Reshaping a minibinder against a Pyrus ribonuclease H

The starting design was a 67-residue minibinder set against a ribonuclease H protein from Pyrus, possibly a single domain of it.

Target: MLKINIDGAWNERSKRGGIGVVIRNDQGVFVAGLTKTFDHIGSPLVSEALAAREGALLATQRGFQNFMLQSDSLQIVTTLNDPSINLSIIGHINEDSKALIASITRAISTYIRRQANGCAHWLARYALLSNFNCTWNGIPSDLILDPILKDVLL

Starting design: EEFFFSDDGNGYSFRKIFRNMAKSMRKYMKELFKENKMSEKEQKALFKEMIEFMMMMMAEFAKKKKQ

The binder lay with two helices across a largely hydrophobic surface. Its first helix covered target W122 and Y126, its second ran over target F30, C119, L123 and W136, and its first strand reached target F132. Each variant was made from the current lead, initially this design, and compared with it. All structures and outcomes here were computed, and none was tested experimentally.

1. The prediction was that F to Y at position 5, with F to L at position 53, strengthened binding. In the first strand, Y5 let go of target N131 and F132. In the second helix, L53 kept the old ring's hydrophobic neighbours and added target W122, suggesting that leucine suited this hollow. Neither change was tested alone, and both entered the lead.

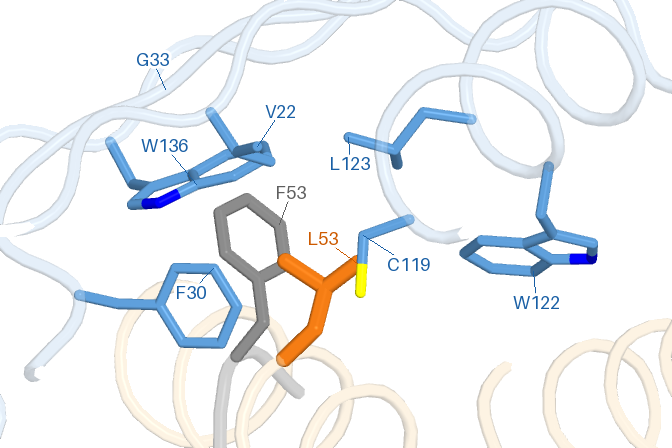
F to L at position 53 beside target F30, C119, W122 and W136, with the old side chain gray, the new one orange and target residues blue. The close-ups each come from a single predicted structure, whose polar contacts are dashed; the text goes by what most predictions agree on, which may be fewer bonds.

2. M to E at position 58, placed in the current lead, left predicted binding about where it was. The methionine had only grazed target L149, so there was probably little to lose. E58 sat near the like charge of target D146, perhaps offset by a new salt bridge from binder R15 to that residue. The lead stood.

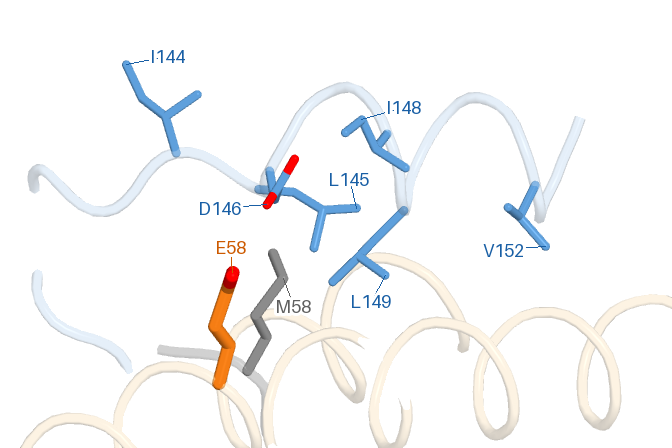
M to E at position 58, near target D146 and L149.

3. For N to S at position 36, the computed result was that binding held. At the end of the first helix, serine still touched target Q115 but lost asparagine's hydrogen bond to it, which apparently mattered little. The change was not kept.

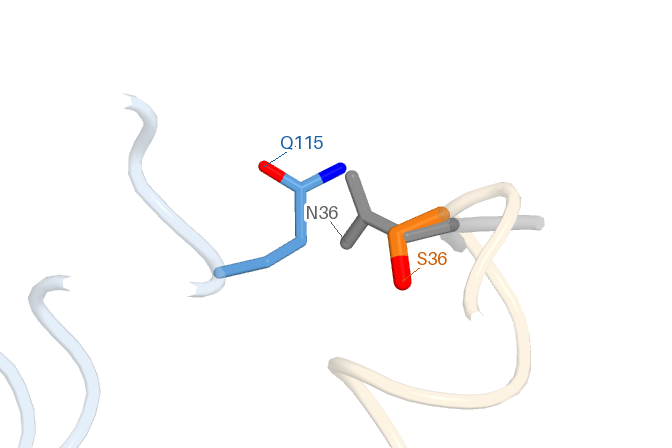
N to S at position 36, beside target Q115.

4. The expectation for M to Q at position 56 was stronger binding. Methionine had rested against target F30, W136 and P140. In a shifted pose, glutamine kept F30, reached G138, I139 and I144, and hydrogen-bonded to the I139 backbone. An amide tip plausibly suited this loop by pairing with exposed backbone. This variant became the lead.

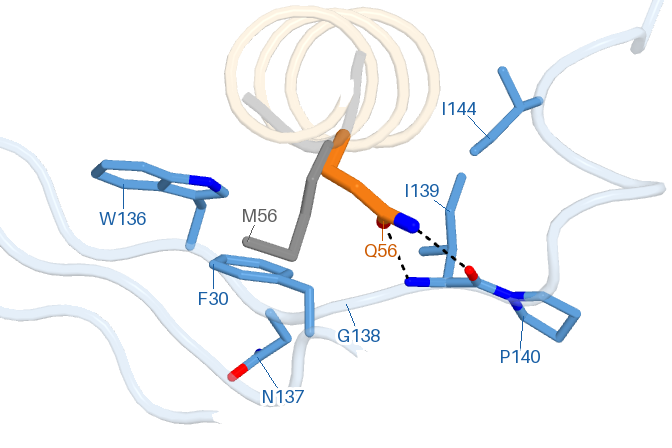
M to Q at position 56, with target F30, W136, I139 and I144.

5. M to A at position 21 and N to F at position 36, introduced together, shifted predicted binding unfavorably. A21 retained target W122 and Y126 but lost F132, as did binder I17. F36 met target R114 and Q115, where asparagine had no lasting contact in this lead. The pair was dropped, without showing which change was responsible.

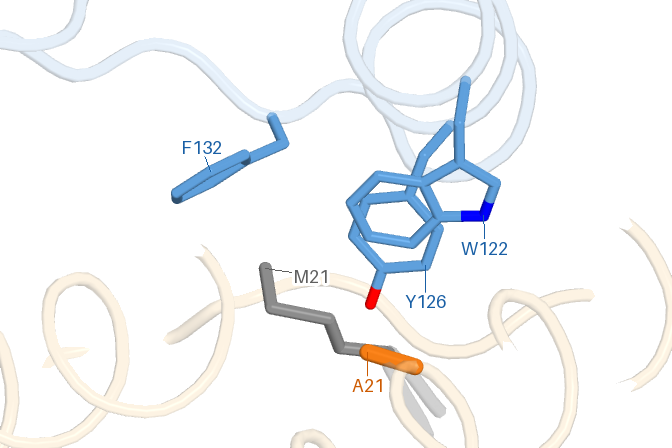
M to A at position 21, with target W122, Y126 and F132.

6. With E to L at position 31, modelled binding stayed much the same. Leucine gave up a salt bridge from the first helix to target R125 and found no replacement partner. Exposed salt bridges often contribute little, since water competes for both charges. The lead kept E31.

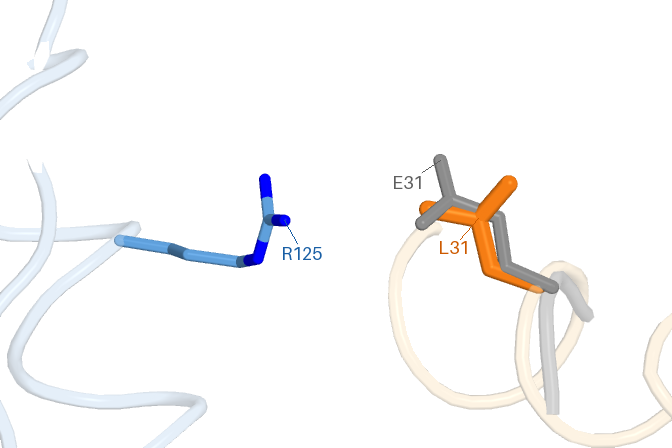
E to L at position 31, near target R125.

7. The prediction was that E to F at position 49, with A to Q at position 59, greatly weakened binding. E49 had only brushed target R24 and C119, whereas F49 pressed on both and on V22. Q59 traded alanine's contact with target I139 for I144 and a hydrogen bond to the L143 backbone. The pose moved, perhaps to accommodate the added bulk, and binder I17 lost target F132. Both changes were discarded.

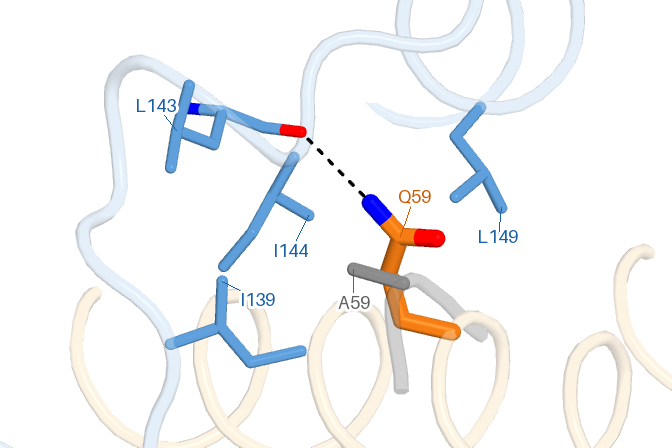
A to Q at position 59, with target I139, L143 and I144.

8. Q to R at position 56, put into the current lead, shifted computed binding sharply for the worse. Arginine kept target F30 and G138 but lost I144 and the backbone hydrogen bond to I139, and the pose changed. The longer, charged side chain apparently could not meet the loop as the amide had. Q56 stayed.

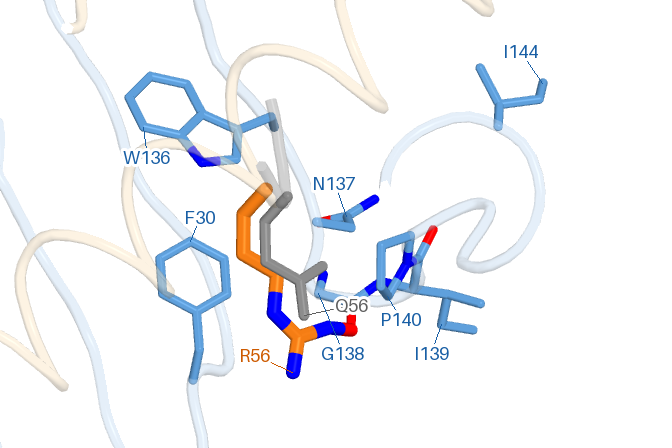
Q to R at position 56, with target F30, G138, I139 and I144.

9. For I to N at position 17 and M to W at position 21, the modelled consequence was far weaker binding. Polar N17 lost target F132. W21 hydrogen-bonded to target Y126 but lost both W122 and F132. Uncovering this aromatic patch was a likely cost, though the changes could not be separated. Neither was kept.

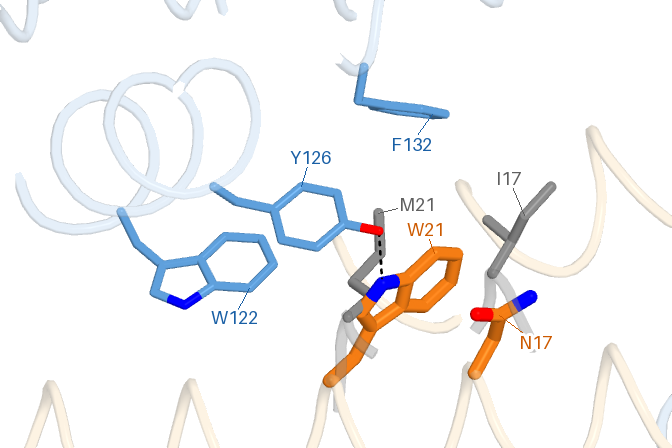
I to N at position 17 and M to W at position 21, with target W122, Y126 and F132.

10. The expectation for E to R at position 49 was much weaker binding. Where glutamate had lightly touched target R24, arginine put a positive charge against another. The pose shifted and binder Q56 lost its hydrogen bond to target I139, plausibly as a result of that repulsion. The lead was unchanged.

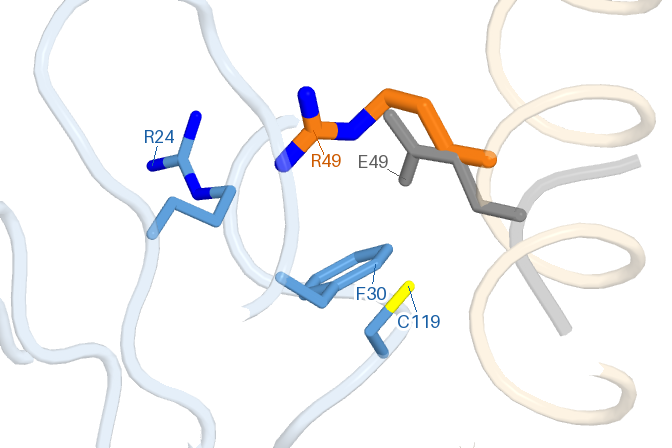
E to R at position 49, with target R24, F30 and C119.

11. Q to A at position 56 and A to M at position 62, made together, moved predicted binding unfavorably. The pose shifted, and A56 touched only target F30, losing the loop and its hydrogen bond. M62 reached target D146 from a previously idle position. The loss fitted a need for glutamine at 56, although M62 may have contributed. Both were set aside.

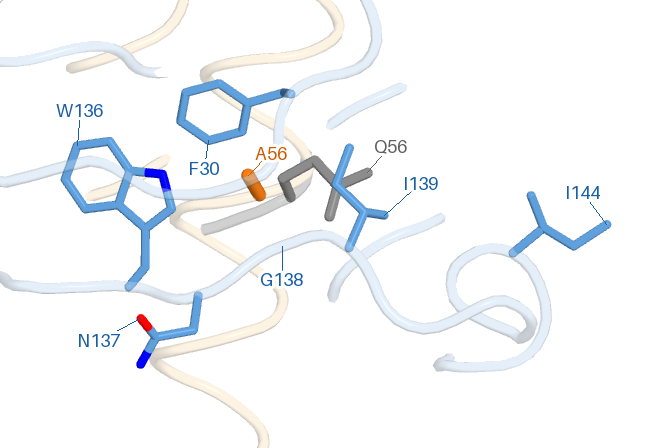
Q to A at position 56, with target F30, I139 and I144.

12. With K to A at position 16 and I to F at position 17, computed binding improved. Neither residue at 16 held a contact, but F17 added target Y126 to isoleucine's contact with F132. Binder F4 and S6 also settled against F132, and binder D7 formed a backbone hydrogen bond with target N133. A ring bridging aromatic neighbours was an appealing explanation, though F17 was not tested alone. Both changes joined the lead.

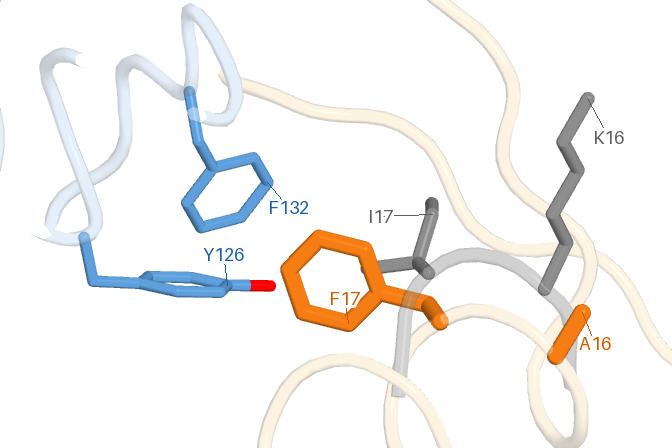
K to A at position 16 and I to F at position 17, with target Y126 and F132.

13. The prediction was that D to S at position 7, with M to S at position 25, weakened binding. In the binder's loop, S7 still hydrogen-bonded to the backbone of target N133 but lost aspartate's contact with C134 and its bond to the T135 backbone. S25 still touched target W122, with less hydrophobic surface to offer. Either could have mattered, and neither was kept.

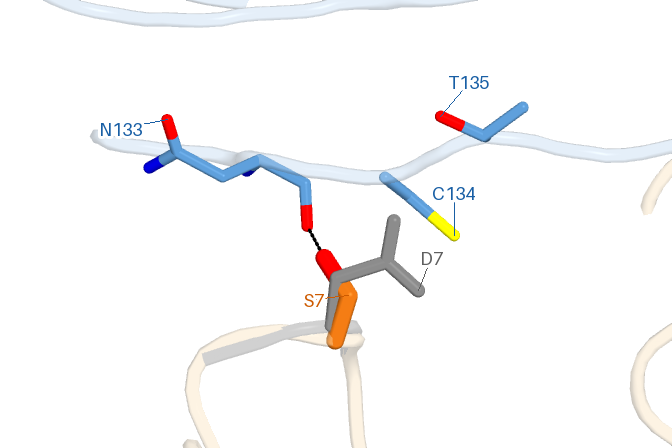
D to S at position 7, with target N133, C134 and T135.

14. E to K at position 35 and L to N at position 53, placed in the current lead, sharply worsened predicted binding. The complex had no reliable pose, so new contacts could not be read. E35 had formed a salt bridge with target R114, and L53 had filled the hollow around target F30, L123 and W136. Charge reversal and burial of a polar amide were both plausible penalties. The variant was dropped.

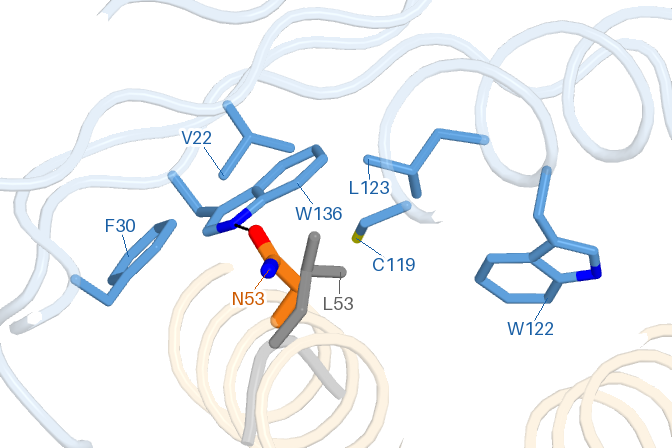
L to N at position 53, with target F30, C119, L123 and W136.

15. For N to F at position 36, this time alone, modelled binding worsened. Asparagine had no stable partner, and the ring again lay against target R114 and Q115. Meanwhile, binder L46 lost target C119 and binder L53 lost target L123. Bulk at this polar edge may have disturbed the central packing. N36 remained.

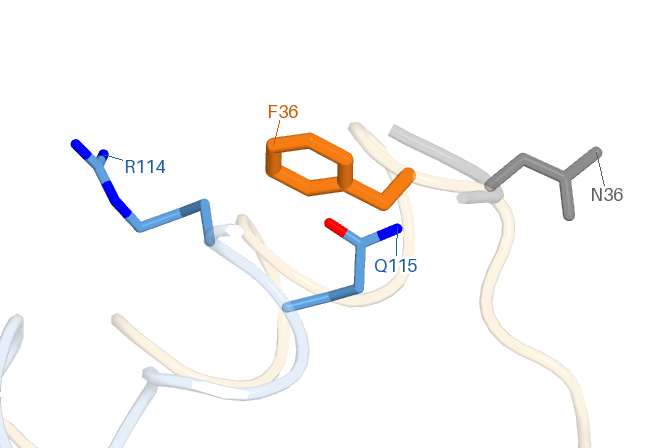
N to F at position 36 beside target R114 and Q115, with the old binder laid onto the new pose.

16. The expectation for M to A at position 21, now alone, was stronger binding. Alanine kept methionine's contacts with target W122 and Y126, and the binder backbone at 17 and 21 gained hydrogen bonds to Y126. Binder Y12 also bonded to the backbone of target S130 and N131. A smaller side chain probably let the helix settle closer. Its poor showing in variant 5 may have reflected F36, or the absence of F17. A21 was carried forward.

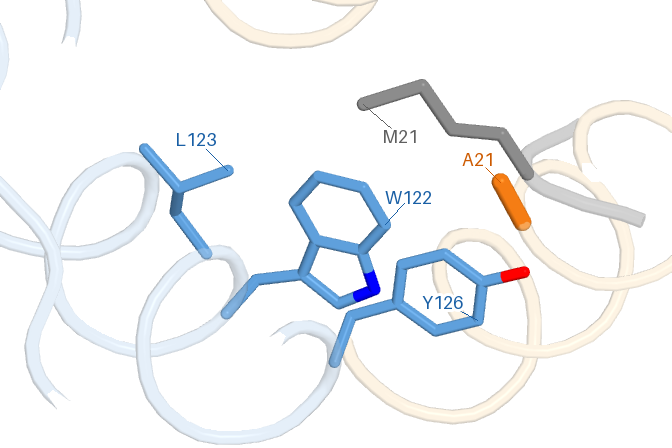
M to A at position 21, with target W122, L123 and Y126.

17. M to I at position 57, introduced into the current lead, shifted computed binding strongly for the worse. Methionine had spanned target L123 and W136, while isoleucine reached only W136, and binder Y12 lost its bond to target S130. The shorter, branched side chain probably could not reach as deep. M57 stayed.

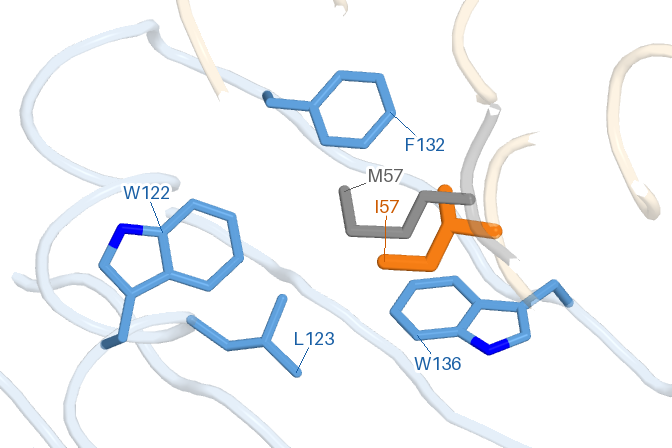
M to I at position 57, with target L123 and W136.

18. With L to F at position 46, predicted binding held about level. Both side chains rested on target G118 from the second helix, and the larger ring found no further partner. The change was not adopted.

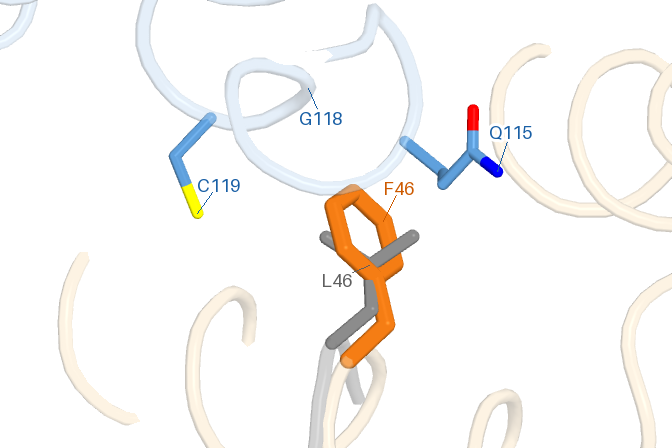
L to F at position 46, with target Q115, G118 and C119.

The best design overall was variant 16, carrying Y5, A16, F17, A21, L53 and Q56. It was predicted to bind far better than the start, with a confidently modelled interface.

Final design: EEFFYSDDGNGYSFRAFFRNAAKSMRKYMKELFKENKMSEKEQKALFKEMIELMMQMMAEFAKKKKQ

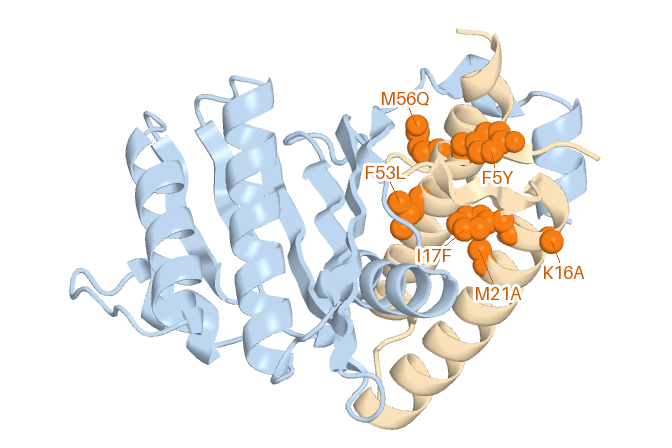
The whole final complex, with the target pale blue, the binder pale orange and side chains that differ from the start as orange spheres.

For this target, the predictions favored a hydrophobic centre with well-placed polar groups around it. The binder's second helix did best with leucine at 53 against target F30, C119 and W122, flexible methionine at 57 reaching target L123 and W136, and glutamine at 56 bonding to the target I139 backbone. The first helix favored small alanine at 21 against target W122 and Y126, beside an aromatic ring at 17 spanning Y126 and F132. Aspartate at 7 and methionine at 25 appeared worth keeping, while positions 31, 46 and 58 tolerated the changes tried.

The predictions argued against arginine at 49 or 56, isoleucine at 57 and phenylalanine at 36. Less certainly, because they came in paired changes, they also disfavored polar residues at 17 and 53, large rings at 21 and 49, and lysine at 35 near target R114.